# Mutations in a minibinder against an Emticicia DUF4468 protein

The target was a DUF4468 domain-containing protein from Emticicia.

Target sequence: MYRLLIYLTLLLPATTFAQRVANFSYKNFNAKDFEAYGFWVNANQVGDINYSYKTPEGDIKSMKLQYEGVDMMNGEKAFKVLFPNNLRLYVIPKKNNTLKIASLDGKYSKTFRWLYEGPVEGRGTFCEACAENAAEATKLLTTYYLK

Starting minibinder: GNSPEEMYVVLFNYVQFMLSRNPGKYSPEDREELARLLKQMQKAVEDGDDERVIELRDQILKILRQ

Predicted starting complex, target first:
Amino acid sequence: MYRLLIYLTLLLPATTFAQRVANFSYKNFNAKDFEAYGFWVNANQVGDINYSYKTPEGDIKSMKLQYEGVDMMNGEKAFKVLFPNNLRLYVIPKKNNTLKIASLDGKYSKTFRWLYEGPVEGRGTFCEACAENAAEATKLLTTYYLK
Amino acid sequence: GNSPEEMYVVLFNYVQFMLSRNPGKYSPEDREELARLLKQMQKAVEDGDDERVIELRDQILKILRQ
């Protein structure tokens, strides 16, 4: 018991870093209609979904979305997200490693591109959980969010 | 991408994630300070002050990793 407890304590920090995140944005940060999504994968399962947006005042705010599982949209696999105001959208990972995020009827959509946190002036990256390229980011979604 | 804008958005989302997953670790004062630092970082990004952006990132990470 005591030796197992010590061993488990030493393992806890490593399990904290088993998390991955795929970040995607619509337009660049300076756009007034900038949006971003962060899709977390924790222990090879769907994790938190963060949505960030720019207010009319120019402030960045975020909210947590709910994952609502897989569906088919016009012959493509998609997953649903639910906003706190009960808005539902489809998220559709594409072969070119972008996301189409669309209304349920498909009438309105936006294309989101992978976001990378990288070094500024050789200072290195802070985000060990972040996907390192667009293909890796998309694969996190196709592997875990679409199944 | 490797822009200060991309770094700010990723860090902003990381802060929200850490606060939600560790509710007992961060005091209300920590949360207020993180919010203040993120707002200053947004302004530093808008101003093109890359050195200030890095300084604020490091201050935020210090609080998150306390």

All structures and outcomes described here were computed, and none was measured experimentally.

## Step 1: F17Y

Binder Phe17, in helix 1, lay against target Gln19, Trp40 and Asp48. Its mutation to tyrosine was predicted to strengthen binding, and the variant became the running best. The ring kept those contacts and gained hydrogen bonds to target Gln19 and Asn42, so the added hydroxyl probably suited the polar groups around Trp40.

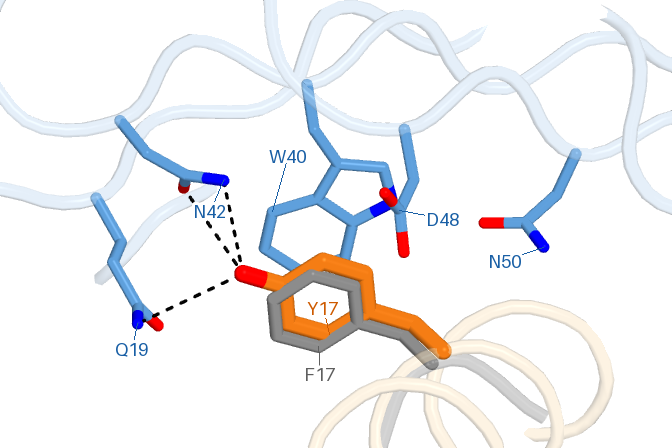
F17Y near target Gln19, Trp40, Asn42 and Asp48, with the old side chain gray, the new one orange and target residues blue. Only one of the repeated predictions is pictured each time, with dashes for its possible hydrogen bonds; the text follows the consensus of the predictions, so the two can differ.

## Step 2: Q16N

Gln16, also in binder helix 1, only grazed target Asn50 and Ser62. Shortening it to asparagine made the modelled interaction much weaker, and the mutation was dropped. The variant could not be placed reliably on the target, a result that glutamine's slight contacts did not explain.

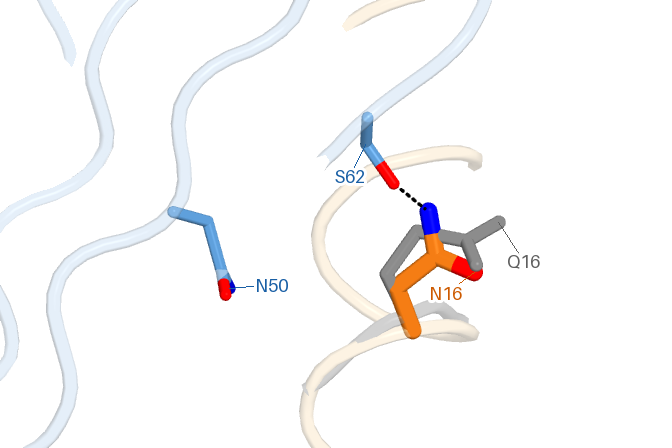
Q16N beside target Asn50 and Ser62.

## Step 3: N2M

Methionine replaced Asn2, which rested on target Tyr116 from the binder's N-terminal loop. The mutation was predicted to be highly damaging and was discarded. No dependable binding arrangement emerged. Asparagine may have supported the backbone geometry just ahead of helix 1, although the contacts did not establish this.

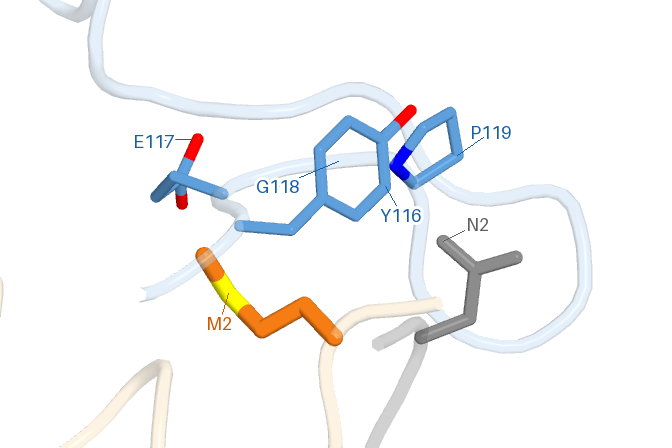
N2M with target Tyr116, Glu117, Gly118 and Pro119.

## Step 4: V9A

Binder Val9, in helix 1, sat among target Phe29, Phe34 and Leu115. Trimming it to alanine was predicted to weaken binding greatly, so valine stayed. The binder's placement became uncertain, plausibly because a lone methyl group left this hydrophobic patch underfilled.

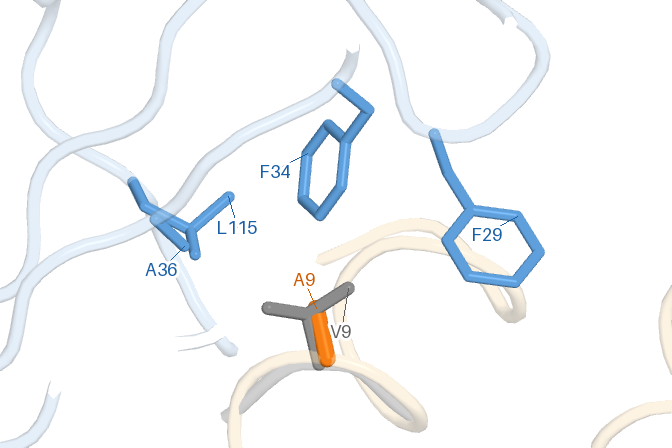
V9A, with the variant laid onto the earlier design's pose, near target Phe29, Phe34, Ala36 and Leu115.

## Step 5: L61M

In binder helix 3, Leu61 contacted target Phe126. With methionine there, the modelled interaction got weaker, and leucine was retained. Met61 still reached Phe126, while binder Asn2 gained a contact with target Glu117 and binder Arg21 a salt bridge to target Asp48. The flexible methionine may have fitted the ring less snugly than branched leucine.

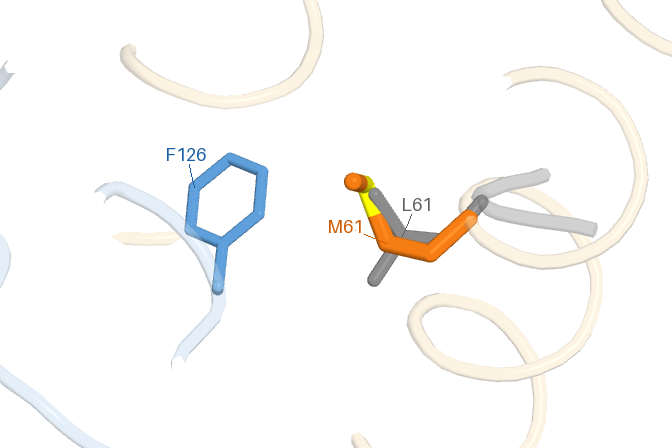
L61M next to target Phe126.

## Step 6: L61Q

The same binder leucine, against target Phe126, was changed to glutamine. A large loss of binding was predicted, and the running best stood. The complex had no reliable geometry. Together with the methionine result, this suggested that position 61 depended on both shape and hydrophobicity, with a polar amide costing more than an altered shape.

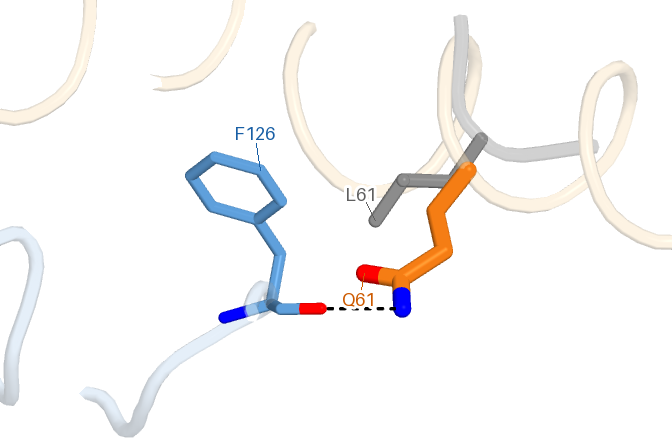
L61Q next to target Phe126.

## Step 7: Q42S

Gln42, in binder helix 2, touched target Phe29 and hydrogen-bonded to the backbone of target Gly58. Serine was predicted to be damaging, though with some doubt, and was not adopted.

Ser42 bonded to the backbone of target Ile60 instead, and the binder shifted. Binder Glu5, Tyr8 and Val9 all lost contact with target Phe29, while Glu5 met target Phe34 and Ile60 and formed a salt bridge with target Lys54. Glutamine's longer reach may have helped keep the binder seated against Phe29.

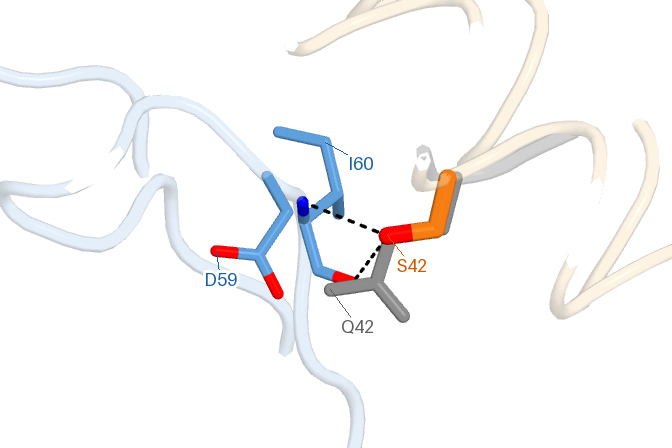
Q42S, with the old binder laid onto the new pose, near target Asp59 and Ile60.

## Step 8: V10Y and N13T

Two residues of binder helix 1 changed together. Val10 had nestled against target Leu115, Glu117, Phe126 and Cys127, and Asn13 had hydrogen-bonded to target Ser52. The pair was predicted to weaken binding severely and was rejected. No trustworthy complex was obtained. Tyrosine may have crowded the valine's site, or threonine may have lost the hydrogen bond, but the effects could not be separated.

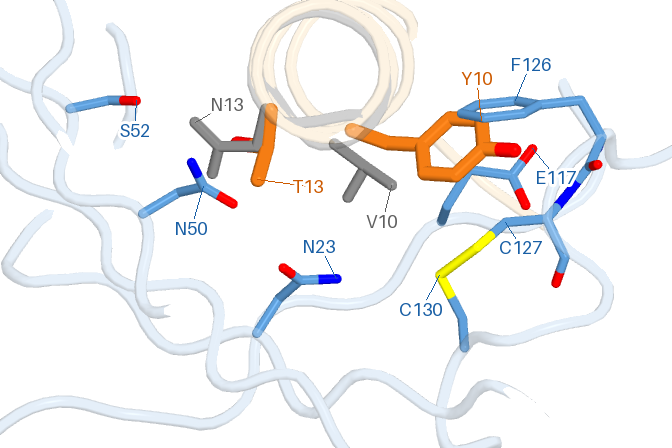
V10Y and N13T, with the variant laid onto the earlier design's pose, near target Asn50, Ser52, Glu117, Phe126 and Cys127.

## Step 9: M7I and Y17W

In binder helix 1, Met7 lay against target Glu117, Val120 and Phe126, while Tyr17 contacted target Trp40 and Asp48 and hydrogen-bonded to target Gln19 and Asn42. The double mutation weakened the modelled interaction and was set aside. Its binding mode was unresolved. Tryptophan is bulkier than tyrosine and lacks its hydroxyl, and isoleucine has less reach than methionine, so either could have contributed.

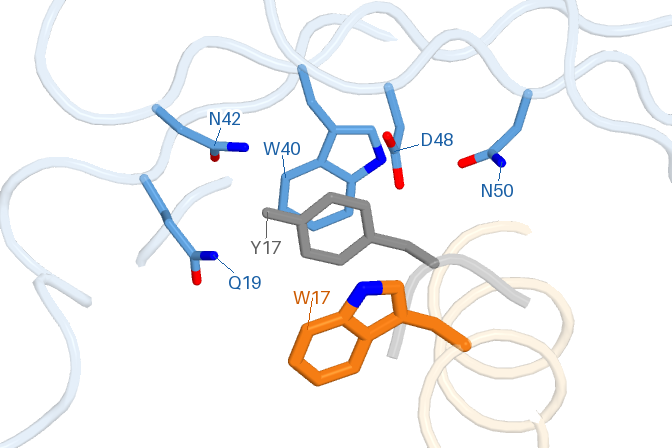
Y17W among target Gln19, Trp40, Asn42 and Asp48.

## Step 10: V45L

Binder Val45, in helix 2, leaned on target Phe29. Leucine was predicted to be tolerated, with no clear change, and the running best kept valine. Although larger, Leu45 only brushed Phe29, suggesting that the extra carbon added no useful packing.

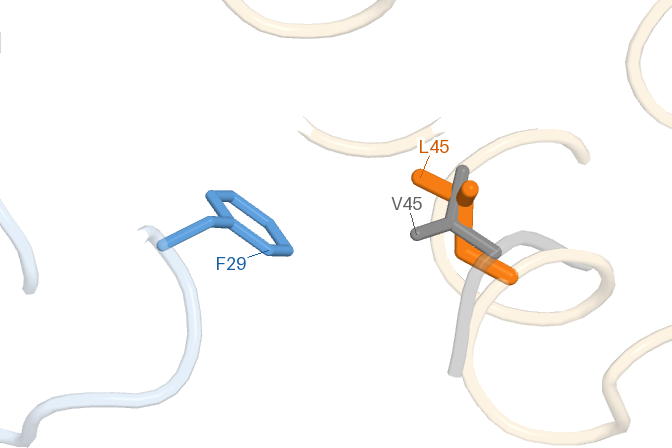
V45L beside target Phe29.

## Step 11: S3P and I54L

Ser3, at the start of binder helix 1, lightly touched target Val120, and Ile54, in helix 3, contacted target Val120 and Arg123. Together the mutations were predicted to strengthen binding greatly, and both were carried forward.

Pro3 skimmed target Pro119 and Val120, and Leu54 kept isoleucine's partners. Elsewhere, binder Ser20 gained a hydrogen bond to target Lys64, and binder Arg57 a salt bridge to target Glu117. Proline often suits the start of a helix, and leucine favors helices more than isoleucine does. Either might have steadied the binding face, but neither was tested alone.

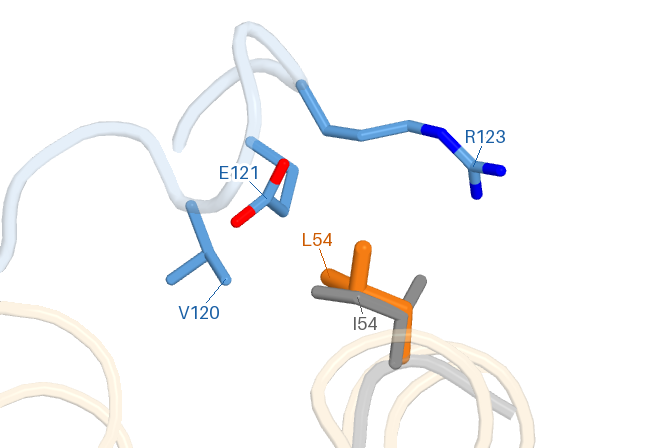
I54L with target Val120, Glu121 and Arg123.

## Step 12: R21Y

Arg21, late in binder helix 1, made only glancing contact with target Asn42 and Asp48. Tyrosine was predicted to be very damaging and was not kept. It lay at the margin of target Gln19 and Asn42, and binder Arg57 lost contact with target Phe126. Removing a positive charge near Asp48 may have mattered, though the local contacts hardly accounted for so large an effect.

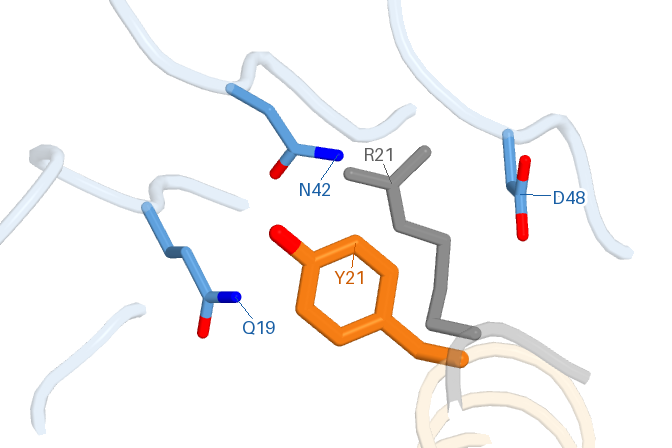
R21Y near target Gln19, Asn42 and Asp48.

## Step 13: Y14V

Binder Tyr14, in helix 1, spanned target Trp40 and Phe126. The modelled interaction became far weaker with valine, so tyrosine remained. Val14 reached only Trp40. The backbone hydrogen bond between binder Asn13 and target Asn50 also disappeared, as did the salt bridge from binder Arg57 to target Glu117. A large ring was probably needed to link the two aromatic residues.

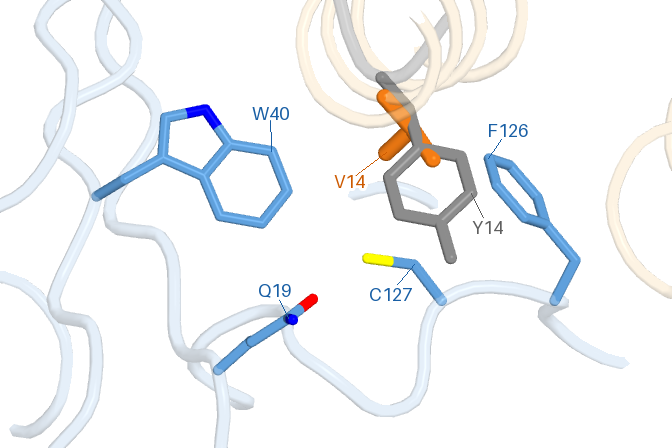
Y14V with target Gln19, Trp40, Phe126 and Cys127.

## Step 14: Y17F

This reversion removed the hydroxyl of binder Tyr17, which hydrogen-bonded to target Gln19 and Asn42. It was predicted to weaken binding sharply and was discarded. Phe17 kept the ring contacts but not those bonds. Binder Val45 gained contact with target Phe29, but binder Asn13 lost its bond to target Asn50, and binder Arg57 parted from target Glu117 and Phe126. The hydroxyl may thus have helped position the wider interface.

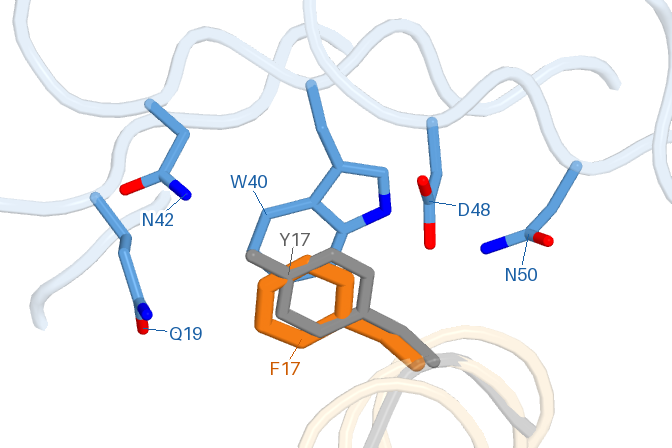
Y17F among target Gln19, Trp40, Asn42, Asp48 and Asn50.

## Step 15: Y8F

Tyr8, in binder helix 1, rested against target Phe29 and Ile60. Phenylalanine was predicted to be advantageous and entered the running best. It kept both contacts, and binder Gln42 gained a hydrogen bond to the backbone of Ile60. The nonpolar neighbors probably suited a plain ring better than one bearing a hydroxyl.

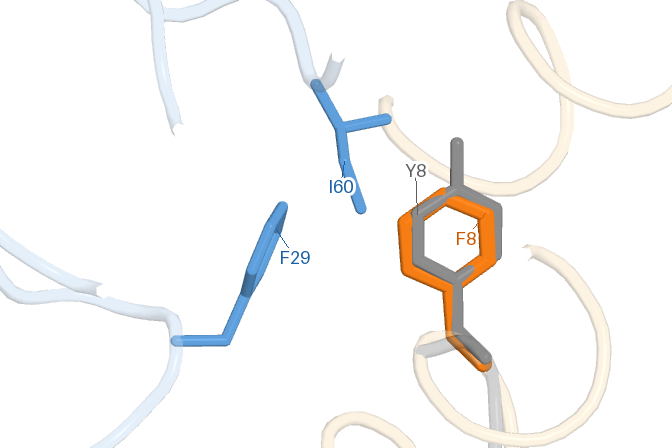
Y8F beside target Phe29 and Ile60.

## Step 16: Y17F

Binder Tyr17, still bonded to target Gln19 and Asn42, was reverted again, now with Phe8 present. The modelled interaction got weaker, and tyrosine was kept. The ring contacts survived without the hydrogen bonds, while binder Asp50 lost contact with target Val120 and binder Leu54 with target Glu121. The hydroxyl appeared useful in every background tested, although by differing margins.

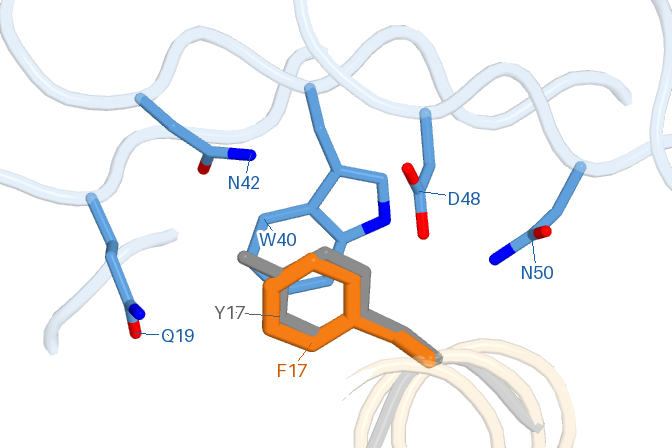
Y17F near target Gln19, Trp40, Asn42 and Asp48.

## Step 17: N13L

Binder Asn13, in helix 1, made a hydrogen bond to target Ser52 and a backbone hydrogen bond with target Asn50. Leucine was predicted to be strongly damaging and was rejected. The variant had no well-defined position on the target. Leucine is close to asparagine in size, so the loss of side-chain hydrogen bonding was a likely cause.

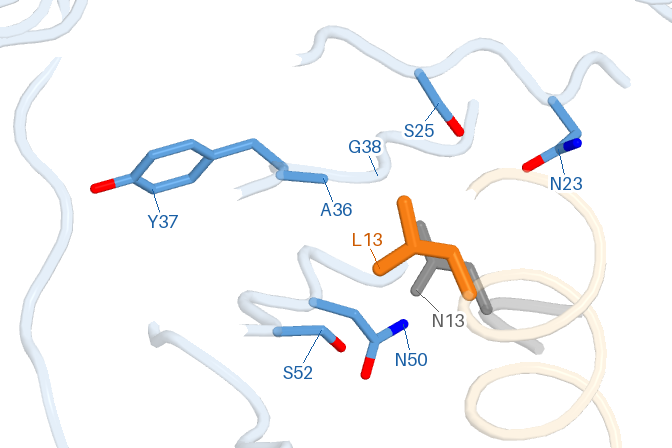
N13L with target Asn23, Ser25, Ala36, Asn50 and Ser52.

## The best design and the target's preferences

The best design came from step 15 and carried S3P, Y8F, F17Y and I54L. It was predicted to bind much more strongly than the starting design, through a confidently modelled interface.

Best design: GNPPEEMFVVLFNYVQYMLSRNPGKYSPEDREELARLLKQMQKAVEDGDDERVLELRDQILKILRQ

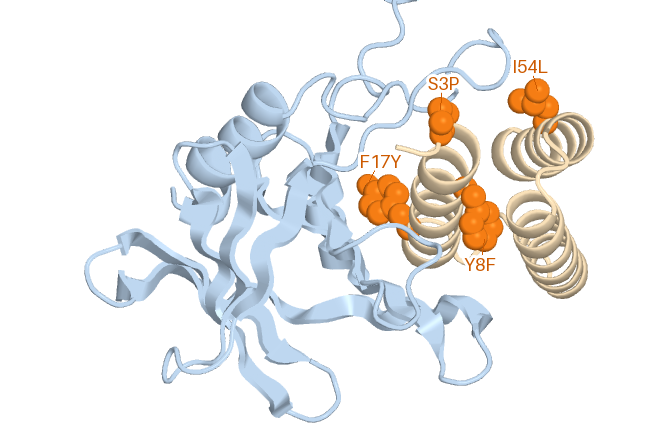
The whole final complex, with the target pale blue, the binder pale orange and side chains that differ from the start as orange spheres.

The predictions favored a binder whose helix 1 carried most of the interface, with nonpolar side chains facing the target's hydrophobic patches. Binder Phe8 and Val9 covered the region around target Phe29, probably helped by Gln42 from helix 2. Binder Met7, Val10, Leu11 and, from helix 3, Leu61 surrounded target Phe126, which binder Tyr14 linked to target Trp40. Against the polar residues of the target's strands, the predictions favored hydrogen-bonding groups: the binder's Asn13 amide for target Ser52, and its Tyr17 hydroxyl for target Gln19 and Asn42. Binder Pro3 and Leu54 were favored as a pair.

The predictions disfavored shrinking binder positions 9, 14 and probably 42, removing the polar group at 13 or 17, and placing methionine or glutamine at 61. They also disfavored N2M, Q16N and R21Y, so sparse contact with the target did not mean that a residue could be freely replaced.